Student: The target is bacterial fructoselysine-6-P-deglycase.

Target sequence: MRSVIWYAPGKKKGRQLGELASQWPMIYTVAAGPLRPLGYKEGIVTLMEFTWTHGCVIESGEFRHGPLEIVEPGVPFLFLLGNDESRHTTERAINFVKQRTDNVIVIDYAEISQGLHPWLAPFLMFVPMEWLCYYLSIYKDHNPDERRYYGGLVEY

Starting minibinder sequence: MFDDDLDEIFRSMVRYARFLRRRYPGGSREIDAALRLFAFVMSPFRRRFRRYRRSSSSGDWKDFFLDD

The two are predicted to dock like this:
């Protein structure tokens, strides 16, 4: 288990990406395979609740079945790129999107895995994503602890 | 609250680890290390939000969340 802890820090990278993404009016988060649940947790729940940023989550294998039509200059995308069998579906979407907008963040598990099995991607990819959303909120001038409704503040 | 979200994510990660132990039987040590890493990297977030909530200062929130 040597080096796993030392090579999974995401704070510095997350801060850089969060500052960049703080300027975006919304974010399309794209993920596949074992990263789909992380894509939802971070791209919808964390993003909306903690940063009050509009978001949408797209499954990579479905990208060409409608979602591809909304891609144009200025539309922002966050890709969670795994290293398992579904990687190719996310790579296809990245390649398509990068030719059509500059507003793209890719977090690639292959760059941080340090040889860990591809199915462990959610555990390591979570780190930069949490820091990204944390700093995104701060750079948007939004208090990440502020709530209007959640936590029983209103009846639902 | 950010720390409530972290608890939910942690429970999801434990559930996923349980699934992986069945599908990746040779990977139990890697899975254990990943869960320990997860618990470790969550500590800074929990500490910052707890510190902020104890202060009760509005308008100062950036000072509590921006450090370094």
């Amino acid at each position: 288990m040597r080096s796993v802890i030392w090579y999974a820090p995401g704070k510095k990278k997350g801060r850089q990406l969060g500052e960049l993404a703080s300027q975006w009016p919304m974010i399309y988060t794209v993920a596949a395979g074992p990263l789909r649940p992380l894509g939802y947790k971070e791209g919808i729940v964390t993003l909306m609740e903690f940063t009050w940023t509009h978001g949408c989550v797209i499954e990579s294998g479905e990208f060409r079945h409608g979602p591809l039509e909304i891609v144009e200059p200025g539309v922002p995308f966050l890709f969670l790129l795994g290293n398992d069998e579904s990687r190719h579906t996310t790579e296809r979407a990245i390649n398509f999107v990068k030719q059509r907008t500059d507003n793209v963040i890719v977090i690639d598990y292959a760059e941080i895995s340090q040889g860990l099995h591809p199915w462990l991607a959610p555990f390591l990819m979570f780190v930069p994503m949490e820091w990204l959303c944390y700093y995104l909120s701060i750079y948007k001038d939004h208090n990440p602890d502020e709530r209007r409704y959640y936590g029983g503040l209103v009846e639902y | 609250m950010f720390d409530d979200d972290l608890d939910e994510i942690f429970r999801s990660m434990v559930r996923y680890a349980r699934f992986l132990r069945r599908r990746y039987p040779g990977g139990s040590r890697e899975i254990d290390a990943a869960l320990r890493l997860f618990a470790f990297v969550m500590s800074p977030f929990r500490r910052r939000f707890r510190r902020y909530r104890r202060s009760s200062s509005s308008g100062d929130w950036k000072d509590f969340f921006l450090d370094d």

Tutor: All structures and outcomes here are computed predictions, not measurements.

Student: How does Y24F/F49Y/S57R rate: does it help, hurt or make no difference?

Tutor: It is predicted to hurt badly. In the binder's first loop, F24 keeps target W119 but loses H117. On helix 2, F49 lies against target Y134, P144 and D145, whereas Y49 only hydrogen-bonds to D145. Loop position 57 makes no lasting contact either way. Lost packing may be the cost, and the starting design remains the parent.

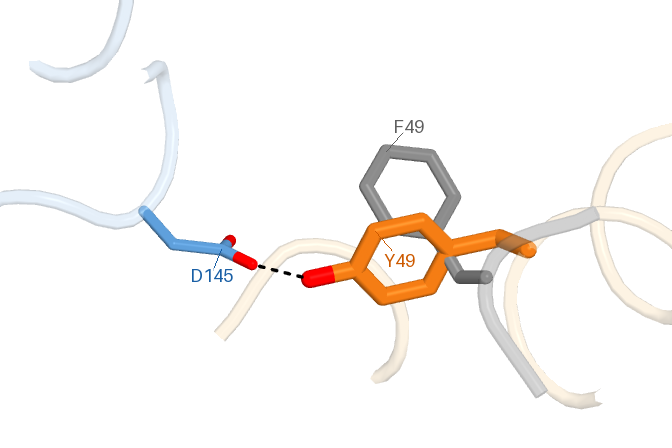
F49Y near target D145, with the old binder laid onto the new pose; the old side chain is gray, the new one orange and target residues blue. Here and below, any dashes link polar atoms that lie close in one sampled model; a bond that most other predictions lack is treated as absent in the text.

Student: Does L37F/F38W/R48Y improve complementarity with the target?

Tutor: No, predicted binding worsens. All three sit on binder helix 2. F37 trades target L124 for W6, W38 adds target F123 to F126, and Y48 gives up arginine's contacts with target W131 and Y134. Bigger rings seem to rearrange this face without fitting it better.

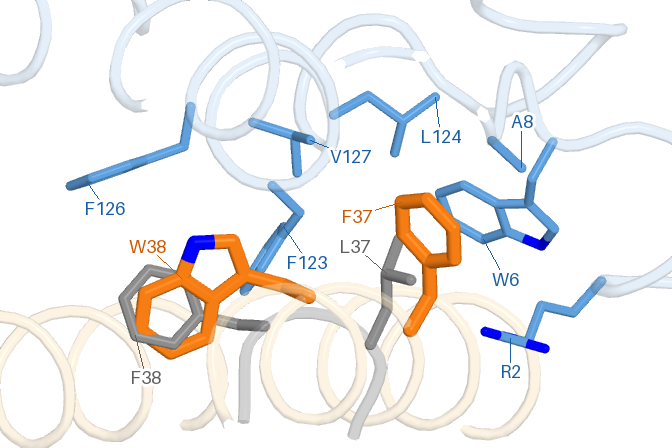
L37F/F38W among target residues including W6, F123, L124 and F126.

Student: Is E8R/Y16L/L66F likely to reinforce the interaction?

Tutor: No, it is likely to undermine it severely. The mutant cannot be placed reliably, so only the parent's contacts offer clues. Binder E8 pairs with target K41, which arginine would probably repel. Binder Y16 hydrogen-bonds to the backbone of target W119, as a leucine side chain cannot, and L66 on helix 3 rests against target I138.

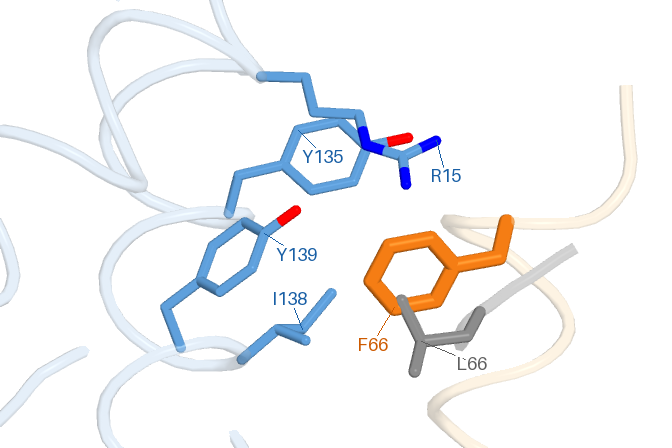
L66F with target R15, Y135, I138 and Y139.

Student: Is R29F/E30I/F65V an improvement over the parent?

Tutor: No, it is predicted to be a large step backward, with no dependable pose. In the parent, R29 has no stable partner, E30 lies against target L116 and L120, and F65 on helix 3 spans target Y134, I138 and P144. Valine may be too short for that span.

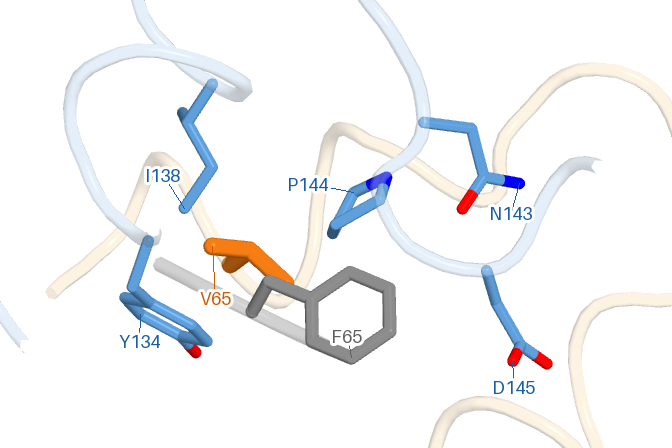
F65V laid onto the parent's pose, near target Y134, I138 and P144.

Student: Does I9L/S12R/F49W help, hurt or change nothing?

Tutor: It hurts predicted binding greatly. On binder helix 1, L9 keeps target K41 and F126 and adds E130, while R12 newly meets target K41, bringing positive charges together. Binder W49 retains only target D145, losing Y134 and P144. Repulsion and poorer packing could both contribute.

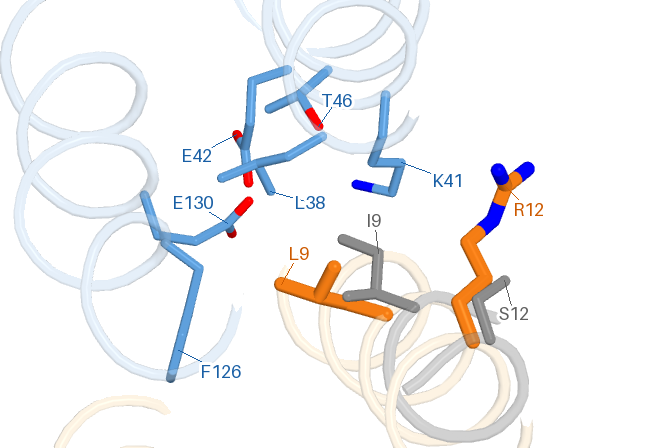
I9L/S12R with target residues including K41, F126 and E130.

Student: Does D5E/Y16N/A33L make the interface more complementary?

Tutor: No, modelled binding is far worse, and the pose is uncertain. Binder D5 sits near the target's acidic E49 and E130, a mismatch glutamate would preserve, and binder A33 only grazes target M1. Y16N removes the ring that covers target P122 and F123, a plausible but unproven cause.

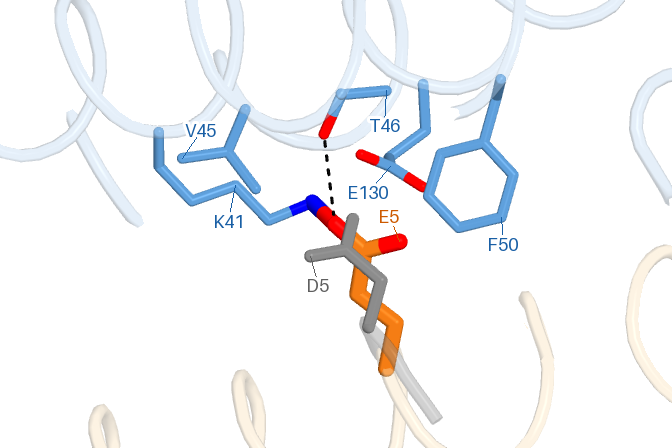
D5E near target K41, F50 and E130.

Student: Would F38L/F65M/L66P be expected to reinforce the interaction?

Tutor: No, it is expected to weaken it sharply. The local contacts hardly explain this: binder L38 keeps target F126, and M65 keeps target Y134, I138 and P144, though a backbone hydrogen bond goes. Binder P66 shifts from target I138 to W131, Y134 and Y135. Proline might distort the end of helix 3.

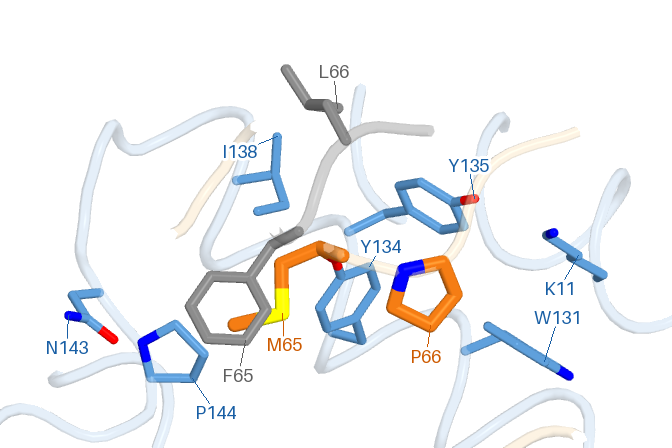
F65M/L66P beside target W131, Y134, Y135, I138 and P144.

Student: Does the E30I/K62R/F65H mutant improve on the parent?

Tutor: No, it falls far behind in the predictions, and no trustworthy pose emerges. Arginine could in principle preserve binder K62's salt bridge to target D141. Histidine is more polar than F65 and may suit target Y134 and I138 less well, but E30I is again present, so the blame cannot be assigned.

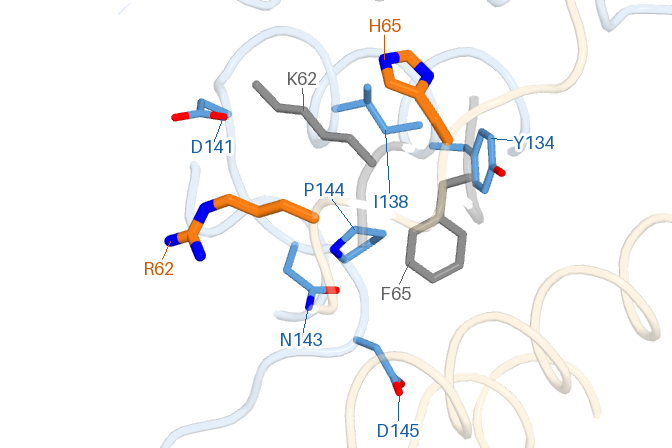
K62R/F65H laid onto the parent's pose, near target Y134, I138 and D141.

Student: How would you rate V41W/P44F/Y52F?

Tutor: It helps predicted binding, and this mutant becomes the parent. On binder helix 2, V41 reaches only target V127, while W41 also covers W6, Y7 and F126. Binder F44 keeps target W131, adds Y7 and replaces a proline within the helix. Binder F52 leaves target D145 to lie against Y134, I138, N143 and P144, with a backbone hydrogen bond to N143. Broader nonpolar coverage probably explains the gain, with credit going to the set.

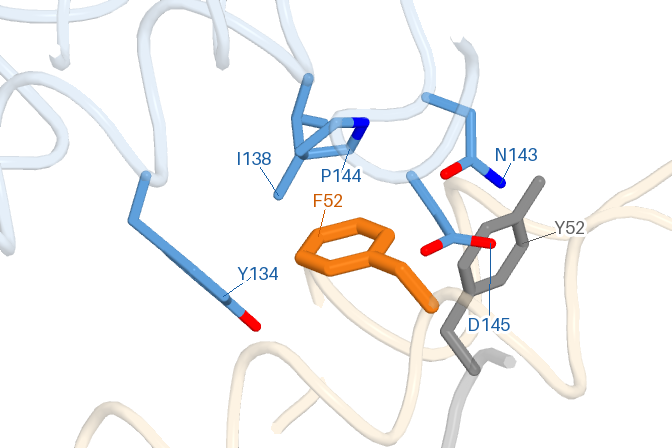
Y52F with target Y134, I138, N143, P144 and D145, the old binder laid onto the new pose.

Student: On this new parent, does D5E/E30K/F65I improve complementarity?

Tutor: No, computed binding worsens. Binder E5 still faces the like charge of target E49. In this parent, E30 contacts target L116, H117 and L120 and hydrogen-bonds to the H117 backbone, whereas K30 merely brushes L120. Binder I65 keeps target I138 but loses Y134, so two separate patches appear to loosen.

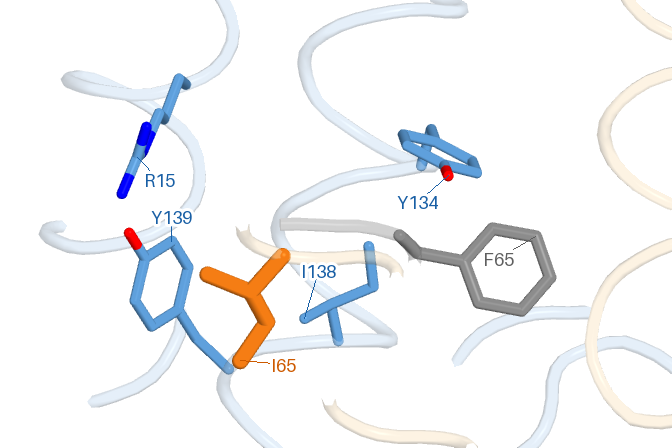
F65I with target R15, Y134, I138 and Y139.

Student: Is A34I/W41M/F44M likely to strengthen the interaction?

Tutor: No, it likely weakens it. Binder I34 meets target L120 and F123, just as alanine does. Binder M41, however, retains only target V127, and M44 keeps target Y7 but loses W131. Flexible methionines apparently cover this aromatic surface less well than broad rings.

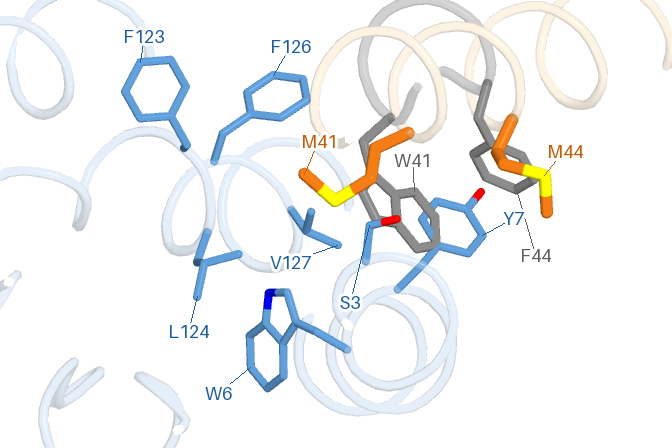
W41M/F44M near target W6, Y7, F126 and V127.

Student: Is M13V/E30R/K62R a step forward from the parent?

Tutor: No, the prediction is a long step back. On binder helix 1, the shorter V13 keeps target F123 but loses P122. Binder R30, like lysine before it, loses the bond to the target H117 backbone. Binder R62 still pairs with target D141 but no longer lies against I138. These losses may add up.

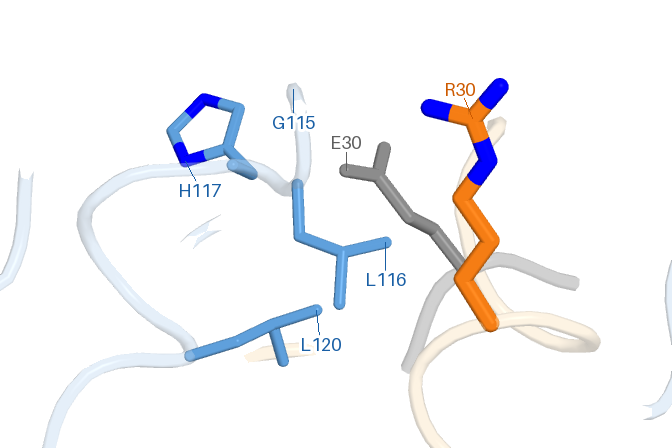
E30R beside target G115, L116, H117 and L120.

Student: Is E8Y/E30Q/F40L helpful, harmful or neutral?

Tutor: Harmful, by prediction. Binder Y8 rests against target K41 and V45 but cannot make glutamate's salt bridge. Binder Q30 preserves the bond to the target H117 backbone, yet packs only against L116. Binder L40 loses a marginal contact with target S3. The missing salt bridge and thinner packing are reasonable suspects.

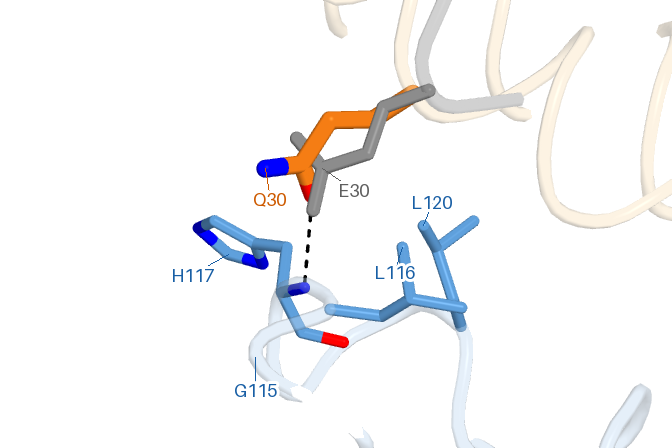
E30Q beside target G115, L116, H117 and L120.

Student: Does I9V/Y16A/F45L give a better fit to the target?

Tutor: No, predicted binding drops steeply. Each binder side chain shrinks: V9 loses target K41, and L45 loses target V127 while keeping E130 and W131. Binder A16 scarcely reaches target F123 and gives up both P122 and the W119 hydrogen bond. Helices 1 and 2 probably end up underpacked against the target.

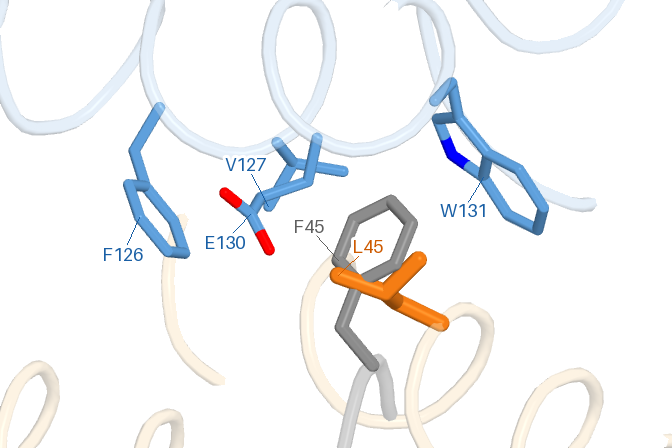
F45L with target F126, V127, E130 and W131.

Student: Is the interaction likely to be reinforced by Y16M/F38Y/F65A?

Tutor: No, it is likely undermined. Binder M16 still covers target P122 and F123 but lacks the bond to W119. Binder Y38 keeps target F123 and F126. Binder A65 keeps target I138, with a backbone hydrogen bond replacing its packing against Y134. Retained packing at binder position 16 might explain a milder setback than with Y16A, although the accompanying substitutions differ.

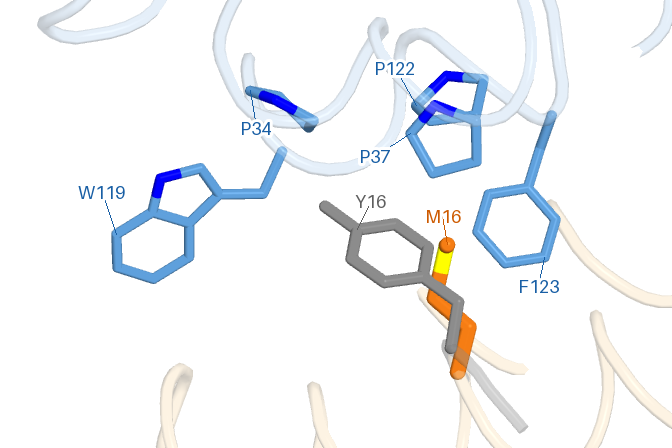
Y16M near target W119, P122 and F123.

Student: Is the L35P/R48M/F65M mutant better than the parent?

Tutor: No, it is predicted to be far worse. Binder P35 nearly loses leucine's contact with target F123, and proline may disrupt helix 2. Binder M48 stays against target W131 and Y134 without arginine's hydrogen bond, while M65 keeps target Y134 and I138 and adds P144. That makes proline the likeliest culprit, though it is not tested alone.

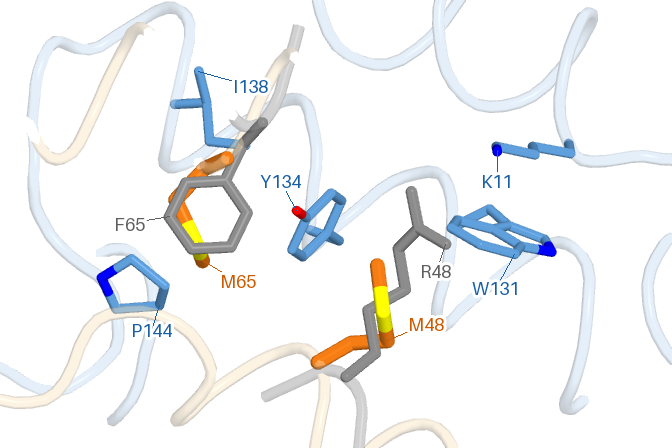
R48M/F65M with target K11, W131, Y134, I138 and P144.

Student: How does I9K/E30Y/F49L rate?

Tutor: It hurts modelled binding. Binder K9 gains salt bridges to target E42 and E130 and a hydrogen bond to T46, but abandons K41 and F126. Binder Y30 loses the bond to target H117, and L49 keeps target P144 without F50 or Y134. The new charge pairs seem not to repay those losses.

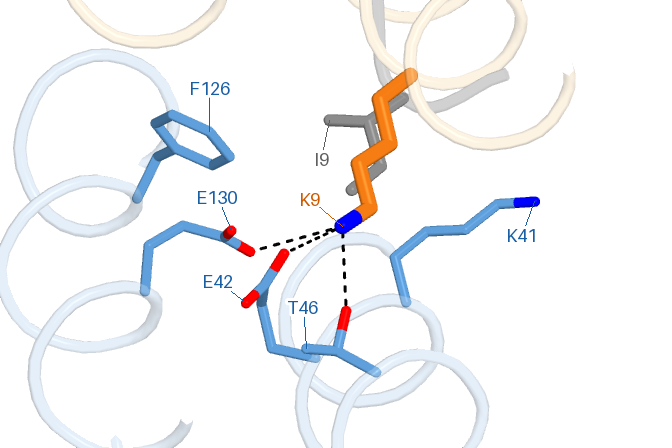
I9K among target K41, E42, T46, F126 and E130.

Student: Does M42N/R48L/F49Y improve complementarity at the interface?

Tutor: Yes, predicted binding improves, and these helix 2 substitutions are kept. Binder N42 still meets target F126. Binder L48 keeps target W131 and Y134, giving up a hydrogen bond but removing a positive charge near target K11. Binder Y49 retains target F50, Y134 and P144 and adds a hydrogen bond to E130. F49Y also appears in the first mutant, where it loses its packing, so its value may depend on its neighbours.

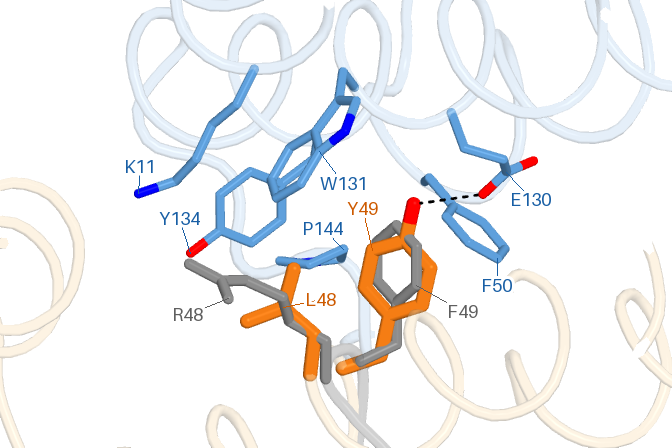
R48L/F49Y with target K11, F50, E130, W131, Y134 and P144.

Student: Which design is best overall?

Tutor: The predictions favor the one carrying V41W/P44F/Y52F and M42N/R48L/F49Y, and its modelled interface is confident.

Its sequence is: MFDDDLDEIFRSMVRYARFLRRRYPGGSREIDAALRLFAFWNSFFRRLYRRFRRSSSSGDWKDFFLDD

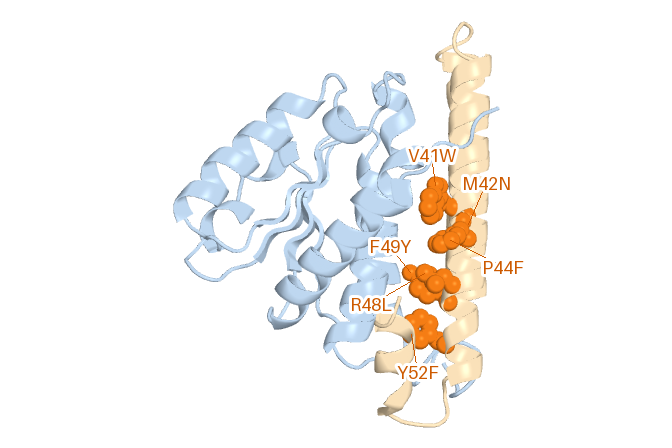
The whole final complex, with the target pale blue, the binder pale orange and side chains that differ from the start as orange spheres.

Student: What does this target want from a binder?

Tutor: The substitutions come in groups, so each position's preference is an inference. The predictions favor a broad nonpolar face on binder helix 2: aromatic F38, W41, F44 and F45 over target F123, F126, V127 and W131, then uncharged L48 and the rings of Y49 and F52 around target Y134.

On helix 1, they favor nonpolar I9 and M13, a tyrosine at 16 that both packs and bonds to the target W119 backbone, and acidic E8 opposite target K41. Binder E30 suits the target's H117 loop. On helix 3, K62 pairs with target D141, and F65 covers target Y134 and I138.

They disfavor mutants that shrink the binder's aromatic anchors, replace E8 or E30, put proline into a helix or bring positive charge beside target K41. Extra bulk or a new polar bond looks most useful when the existing packing survives.